Researcher: The target is holo-[acyl-carrier-protein] synthase from Geobacter sulfurreducens.

Target sequence: MIFGTGIDIVDITRFDRLVEEGNVRLFERLFTPHEMEYCAGKARSSQHYALRFAAKEAFLKACGLGLREGMTWHDVEVVNDTLGKPELKLHGKALKLATDLSLSRTFVSLSHDGAYAVALVVLERP

Starting minibinder: SGEQAAENLQITKLLYEIFKDKYNISPKEFEEILAEAERQQAAYAKREGITDPDQNPSQLLMVFLLLVYKRGEAKARAAAAESGQ

Predicted structure:
């Protein structure tokens, strides 16, 4: 049973400037070290950062807007499986929220076209 | 500390520039939202017995974004109601 869905769209060009200007402190607050290592290794790093930011926002929307005390941007992590497929890995307060909502699975789909990155998140209950 | 507060403002402003037009958030509203996010983080720290409310700056940005979302959605609802819909 689908509990919720979230979609978000992000302008990649805004991340171009942030990457070019070396805004390491912002990126450290938004992304895990693993996400940063992955994105920095890509030719189009701004696109990969924008996709991950969109995924985190889409997850929050899918859960419904509400109190998220103690949650951090690092608690919702985009990881890639051995075939490169993106997946969500939840930590800390985001994992606790998923447990409290009785979620059995989370799904993410990422896409981009032109200057825009989009993420869809689907949350499933048994 | 004043150094941490200045860094929080600088970093949060970078995030604000990403989405200010998306949610139609003015610079005055940005300052109000950031102050509220800091109040909520401090209240959470007090309830949890955390002695340094700035110990997790990623948490502040999360609260900040959620408040931006709420403000933007409230404005969209108000605009729809005014146009007679």
């Amino acid at each position: 049973m689908i509990f919720g869905t979230g979609i978000d769209i992000v302008d990649i060009t805004r991340f171009d400037r942030l990457v070019e200007e070396g805004n390491v402190r912002l990126f450290e607050r938004l992304f895990t070290p693993h996400e940063m290592e992955y994105c920095a290794g890509k030719a189009r790093s701004s696109q990969h950062y924008a996709l991950r930011f969109a995924a985190k926002e889409a997850f929050l929307k899918a859960c419904g807007l509400g109190l998220r005390e103690g949650m951090t941007w690092h608690d919702v992590e985009v990881v890639n499986d051995t075939l490169g497929k993106p997946e969500l890995k939840l930590h800390g307060k985001a994992l606790k929220l998923a447990t409290d909502l009785s979620l059995s699975r989370t799904f993410v789909s990422l896409s981009h076209d032109g200057a825009y990155a989009v993420a869809l998140v689907v949350l499933e209950r048994p | 500390s004043g150094e941490q507060a200045a860094e929080n403002l600088q970093i949060t402003k970078l995030l604000y520039e990403i989405f200010k037009d998306k949610y139609n958030i003015s610079p005055k509203e940005f300052e109000e939202i950031l102050a509220e996010a800091e109040r909520q983080q401090a209240a959470y720290a007090k309830r949890e017995g955390i002695t340094d409310p700035d110990q997790n700056p990623s948490q502040l940005l999360m609260v900040f974004l959620l408040l931006v979302y709420k403000r933007g959605e409230a404005k969209a609802r108000a605009a729809a109601a005014e146009s007679g819909q």

Modeller: All structures and binding effects here are computed predictions, not laboratory measurements.

Researcher: The first round puts arginine in place of Leu15, which rests against target Phe53 from the binder's first helix. Is binding predicted to be stronger than at the start?

Modeller: No, predicted binding weakens greatly, so the starting design remains the incumbent, our best so far. No reliable complex emerges, probably because this hydrophobic patch cannot accommodate a charge.

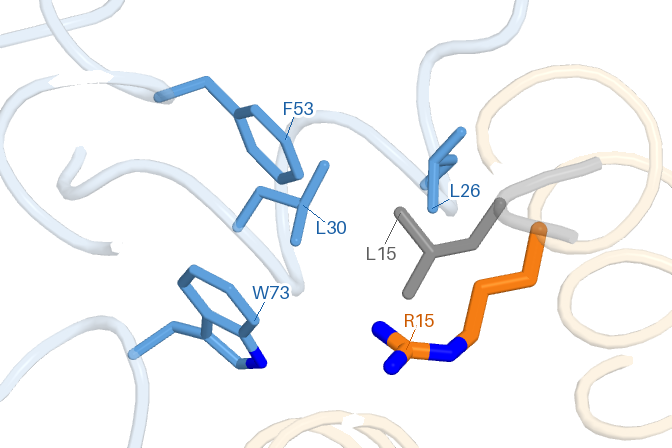
Arginine (orange) in place of binder Leu15 (gray), with target Leu26, Leu30, Phe53 and Trp73 in blue. These views use one predicted model apiece and draw its polar contacts as dashes; the text goes by what most predictions agree on, which may be fewer bonds.

Researcher: Tyr44, on the binder's second helix, lies against target Glu69 and Gly70. How would you describe the impact of histidine in its place?

Modeller: Strongly negative for predicted binding, with no dependable placement of the binder. The smaller, more polar ring may cover that target loop poorly.

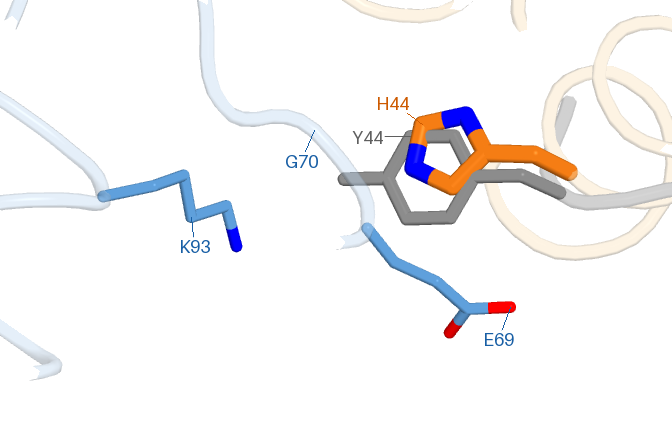
Histidine in place of binder Tyr44, overlaid on the incumbent's pose, with target Glu69, Gly70 and Lys93.

Researcher: Gln59, on the binder's third helix, touches target Gly70. Should we expect the target to be bound less tightly with tyrosine in its place?

Modeller: Yes, less tightly in the prediction. The ring reaches target Glu69 as well as Gly70, and the third helix gains contacts, but the first loses contacts with target Phe53, Phe15 and Arg14. The added bulk may tilt the binder.

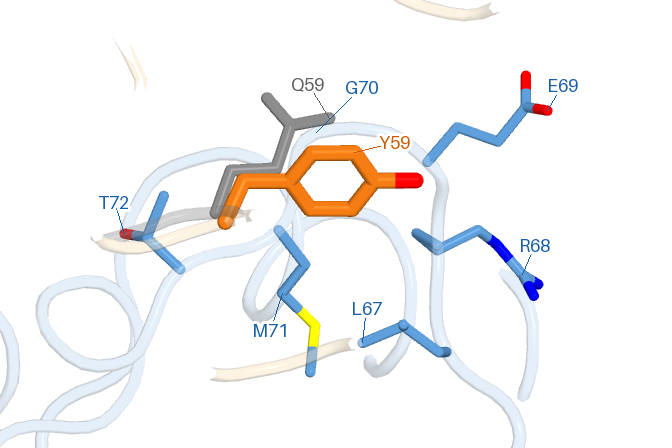
Tyrosine in place of binder Gln59, with target residues Leu67 through Thr72.

Researcher: Is isoleucine in place of that same Gln59, beside target Gly70, likely to be harmful?

Modeller: Yes, it is predicted to be very harmful, and the bound arrangement becomes uncertain. A branched, nonpolar side chain may fit badly against the loop's polar backbone.

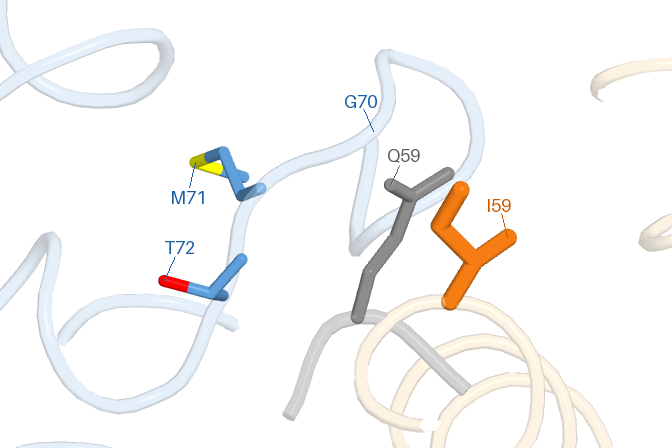
Isoleucine in place of binder Gln59, with target Gly70, Met71 and Thr72.

Researcher: Binder Ser58 hydrogen-bonds to the backbones of target Arg29 and Trp73, and touches Arg29 and Thr72. With asparagine in its place, do we lose predicted affinity?

Modeller: Yes, predicted affinity falls sharply. Asparagine still touches target Arg29 and Thr72 but makes neither hydrogen bond, suggesting that the site suits serine's short reach.

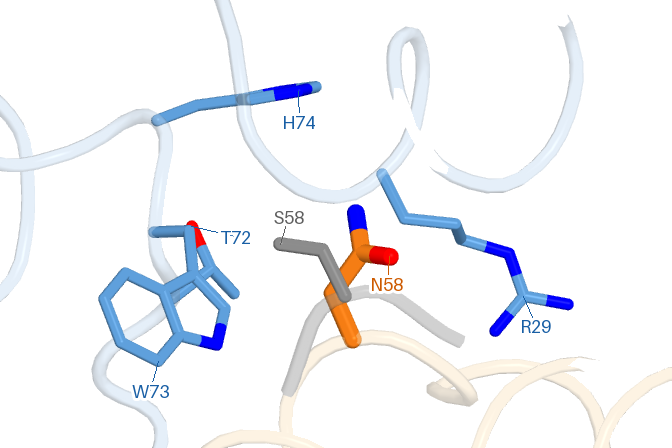
Asparagine in place of binder Ser58, with target Arg29, Thr72, Trp73 and His74.

Researcher: Glu73, on the binder's third helix, only grazes target Leu65. Does lysine in its place make a weaker binder in the model?

Modeller: Yes, a far weaker one is predicted, with no convincing complex. That faint contact does not explain it, though the charge reversal might matter.

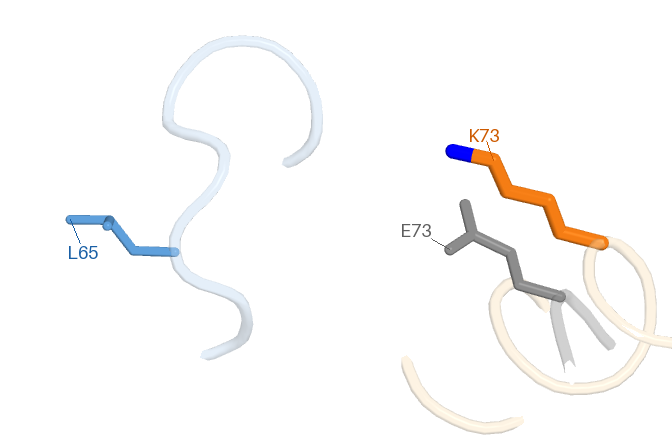
Lysine in place of binder Glu73, with target Leu65.

Researcher: Phe19, on the binder's first helix, has no consistent target contact. Does leucine in its place bring stronger predicted binding than the incumbent's?

Modeller: Yes, stronger binding is predicted, and this variant becomes the incumbent. Leu19 and binder Ile18 now meet target Phe53, binder Leu15 reaches target Trp73, and binder Tyr23 hydrogen-bonds to target Glu57, although binder Asn8 loses its bond to target Arg29. The smaller side chain may let the helix settle closer.

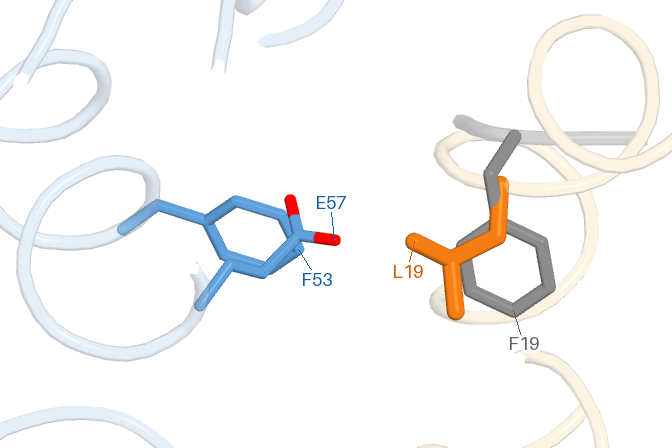
Leucine in place of binder Phe19, with target Phe53 and Glu57.

Researcher: Binder Lys22 forms salt bridges with target Asp8 and Glu57 and a hydrogen bond to the backbone of target Ile9. What is the impact of alanine in its place?

Modeller: Severely negative for modelled binding, and the binder finds no clear position. Alanine can make none of those bonds, so an anchor is presumably lost.

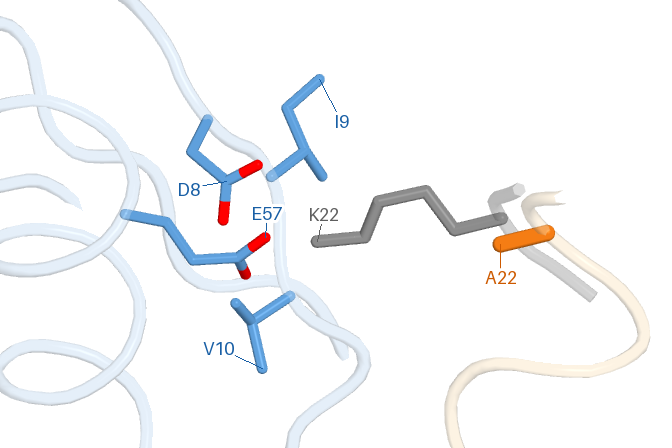
Alanine in place of binder Lys22, overlaid on the incumbent's pose, with target Asp8, Ile9, Val10 and Glu57.

Researcher: Next door, binder Asp21 forms a salt bridge with target Arg14. Is a looser hold expected with histidine in its place?

Modeller: Yes, the predicted hold is much looser, with no trustworthy complex. Histidine is mostly neutral and probably cannot replace an acid as the arginine's partner.

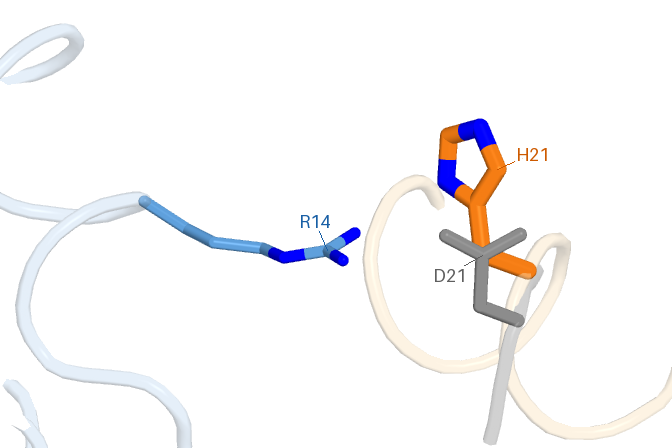
Histidine in place of binder Asp21, overlaid on the incumbent's pose, with target Arg14.

Researcher: Back at target Glu69 and Gly70, is lysine in place of binder Tyr44 likely to do harm?

Modeller: Yes, great harm to predicted binding, and the docking is unresolved. Lysine could in principle pair with Glu69, but a flexible, charged chain may be a poor substitute for tyrosine's broad surface.

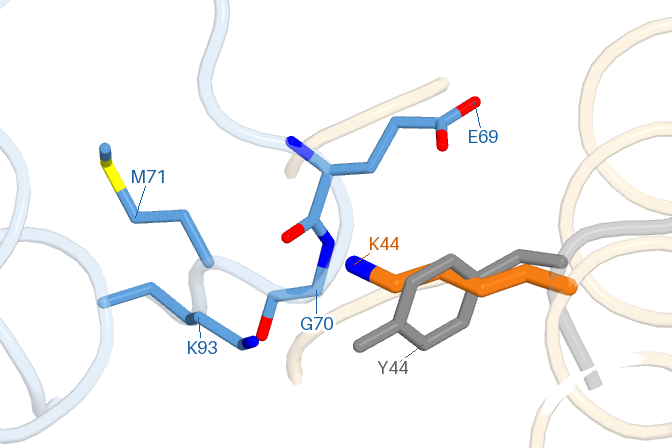
Lysine in place of binder Tyr44, overlaid on the incumbent's pose, with target Glu69, Gly70, Met71 and Lys93.

Researcher: Thr12, on the binder's first helix, makes no lasting target contact. If we put valine in its place, do we lose computed affinity?

Modeller: Yes, computed affinity drops steeply. Valine makes no lasting contact either, yet target Arg29 loses its salt bridge to binder Glu7, its contact with binder Ile11 and its backbone bond to binder Ser58. Binder Gln59 gains a hydrogen bond to target Gly70. The effect looks indirect, perhaps a shift in helix packing.

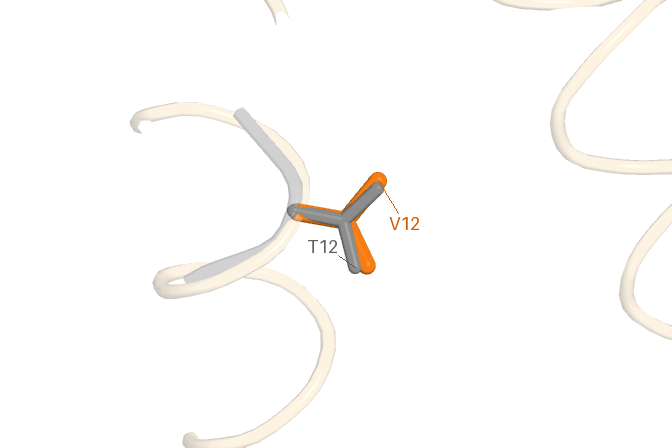
Valine in place of binder Thr12, with no target residue near enough to draw.

Researcher: Asn56, early in the binder's third helix, just brushes target Thr72. Does tryptophan in its place weaken modelled binding?

Modeller: No, modelled binding is essentially unchanged, and the swap is not kept. Tryptophan finds no steady target partner, which may be why its bulk is tolerated, although contacts shift elsewhere.

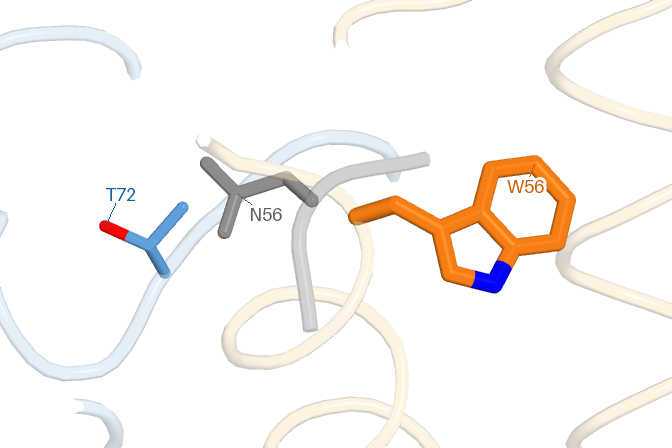
Tryptophan in place of binder Asn56, with target Thr72.

Researcher: Does lysine in place of binder Gln59, against target Gly70, bring stronger predicted binding than the incumbent's?

Modeller: No, predicted binding weakens drastically, without a settled complex. Aromatic, branched and charged replacements all fare worse, suggesting that glutamine's shape and neutral amide suit this loop.

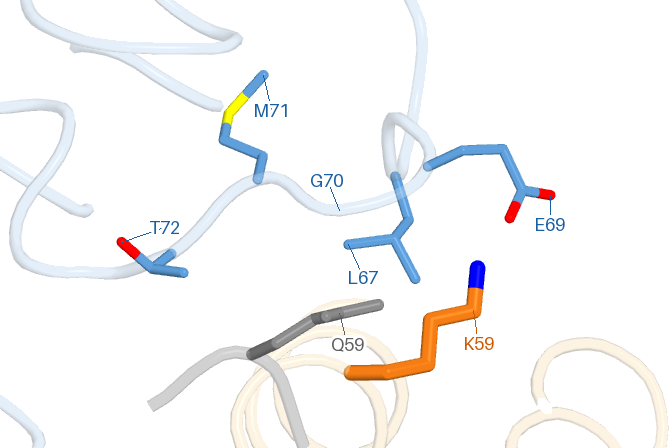
Lysine in place of binder Gln59, with target Leu67 and Glu69 through Thr72.

Researcher: Pro57, on the binder's third helix, leans on target Arg29. How would you describe the impact of phenylalanine in its place?

Modeller: Positive for predicted binding, so it joins Leu19 in the incumbent. The ring also lies against target Arg29, which gains a salt bridge and a backbone hydrogen bond from binder Asp54. That arginine gives up its bridge to binder Glu7, and bonds to binder Ser58 through its side chain instead of its backbone. An aromatic face may help hold its positive charge in this arrangement.

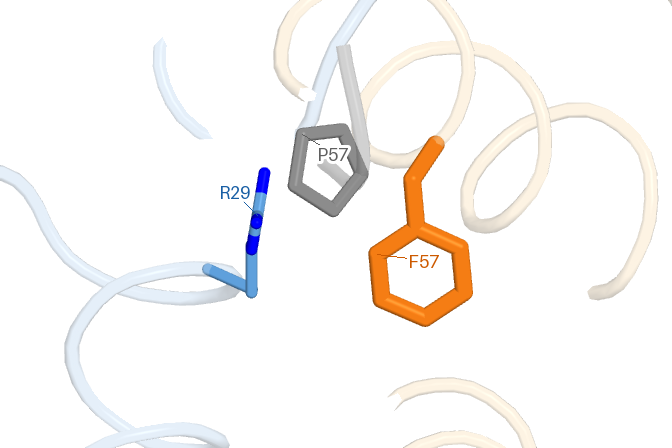
Phenylalanine in place of binder Pro57, with target Arg29.

Researcher: The binder's own Leu65, on the third helix, touches target Trp73. Should we expect less tight binding with valine in its place?

Modeller: No, predicted binding is about equally tight, and the incumbent stays. Valine still reaches Trp73, while binder Leu15 trades that target residue for Leu30. A smaller hydrophobic group seems sufficient.

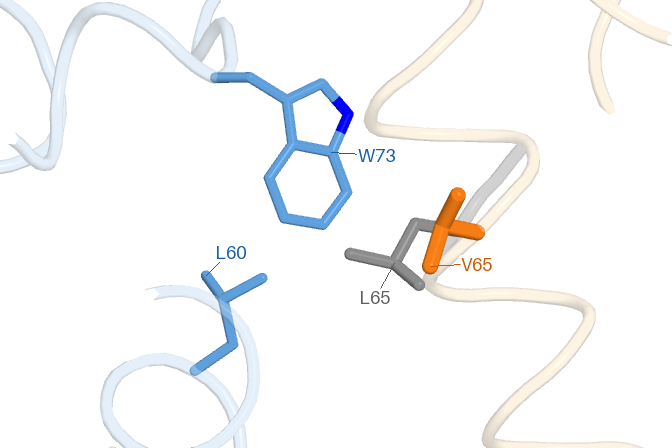
Valine in place of binder Leu65, with target Leu60 and Trp73.

Researcher: Binder Leu61 sits against target Arg29, and its backbone hydrogen-bonds to target Trp73. Is aspartate in its place likely to be harmful?

Modeller: Yes, very harmful in the prediction. Aspartate touches Trp73 and forms a salt bridge with Arg29, but binder Asp54 loses both bonds to that arginine, and binder Tyr23 loses its bond to target Glu57. The new bridge may merely displace another while burying a charge.

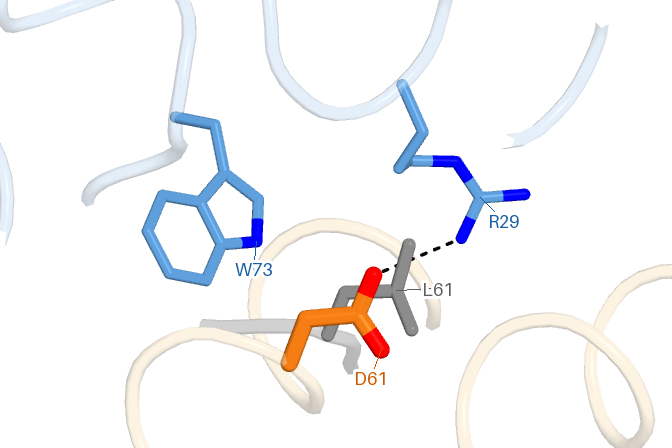
Aspartate in place of binder Leu61, with target Arg29 and Trp73.

Researcher: With leucine in place of binder Tyr44, which covers target Glu69 and Gly70, do we lose predicted affinity?

Modeller: No, predicted affinity is roughly kept, though the incumbent retains tyrosine. Leucine touches only Glu69. Given the histidine and lysine rounds, nonpolar bulk seems to matter more than a ring.

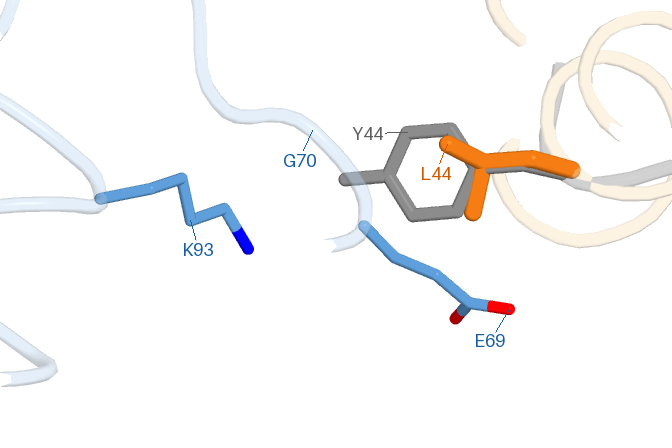
Leucine in place of binder Tyr44, with target Glu69, Gly70 and Lys93.

Researcher: Glu7, on the binder's first helix, now lies along target Arg25 and forms a salt bridge with it. Does aspartate in its place make a weaker binder in the model?

Modeller: No, modelled binding is about the same, and the incumbent stands. The shorter acid loses the packing but keeps the bridge, which appears to be enough.

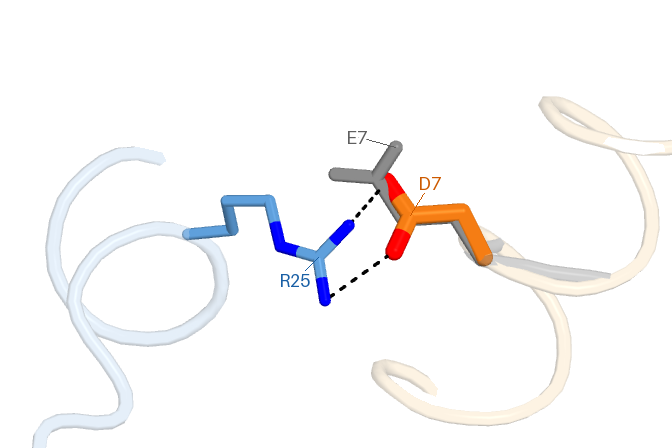
Aspartate in place of binder Glu7, with target Arg25.

Researcher: Binder Tyr23 hydrogen-bonds to target Glu57 and Lys61. Does phenylalanine in its place bring stronger predicted binding?

Modeller: No, predicted binding roughly matches the incumbent's, so tyrosine stays. Both bonds vanish with the hydroxyl, leaving no regular target contact. They may contribute little, or a new hydrogen bond from binder Tyr69 to target Asp8 may compensate.

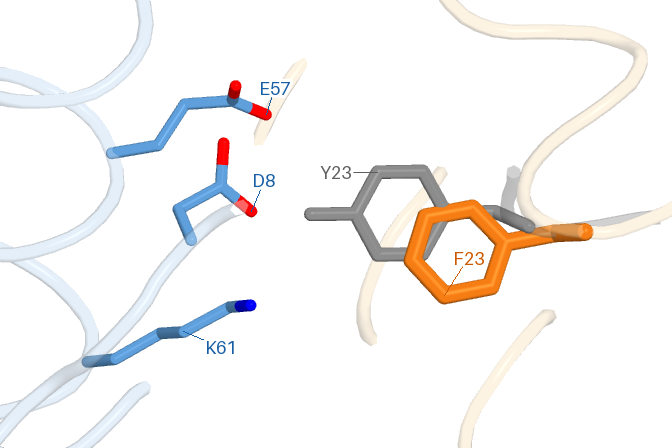
Phenylalanine in place of binder Tyr23, with target Asp8, Glu57 and Lys61.

Researcher: Which design ranks best overall?

Modeller: The one with leucine in place of Phe19 and phenylalanine in place of Pro57. It is predicted to bind far better than the start, with a confidently modelled interface.

Its sequence: SGEQAAENLQITKLLYEILKDKYNISPKEFEEILAEAERQQAAYAKREGITDPDQNFSQLLMVFLLLVYKRGEAKARAAAAESGQ

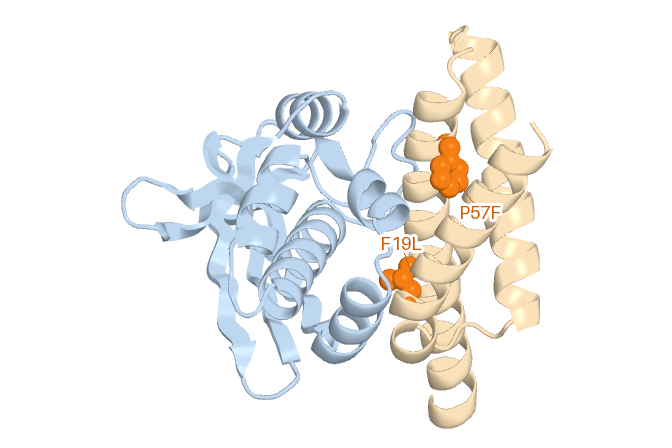
The final complex, with the target pale blue, the binder pale orange, and binder Leu19 and Phe57 as orange spheres.

Researcher: What does this target want from a binder?

Modeller: The predictions favor a hydrophobic centre with well-placed charges around it. On the binder's first helix, Leu15, Ile18 and Leu19 gather around target Phe53. An acid at binder position 21 pairs with target Arg14, and lysine at 22 with target Asp8 and Glu57.

On the binder's third helix, they favor phenylalanine at 57, serine at 58 and leucine at 61 around target Arg29, with a hydrophobic residue at 65 against target Trp73. Binder Met62 and Tyr69 also make broad contact, but are untested. The target loop around Gly70 appears to suit glutamine at binder position 59 and tyrosine or leucine at 44.

Binder positions 7, 23 and 56 tolerate the swaps tried. The predictions argue against burying charge at 15 or 61, enlarging Ser58, or putting histidine or lysine at 44. They also disfavor valine at 12 and lysine at 73, so a residue with little target contact is not necessarily free to change.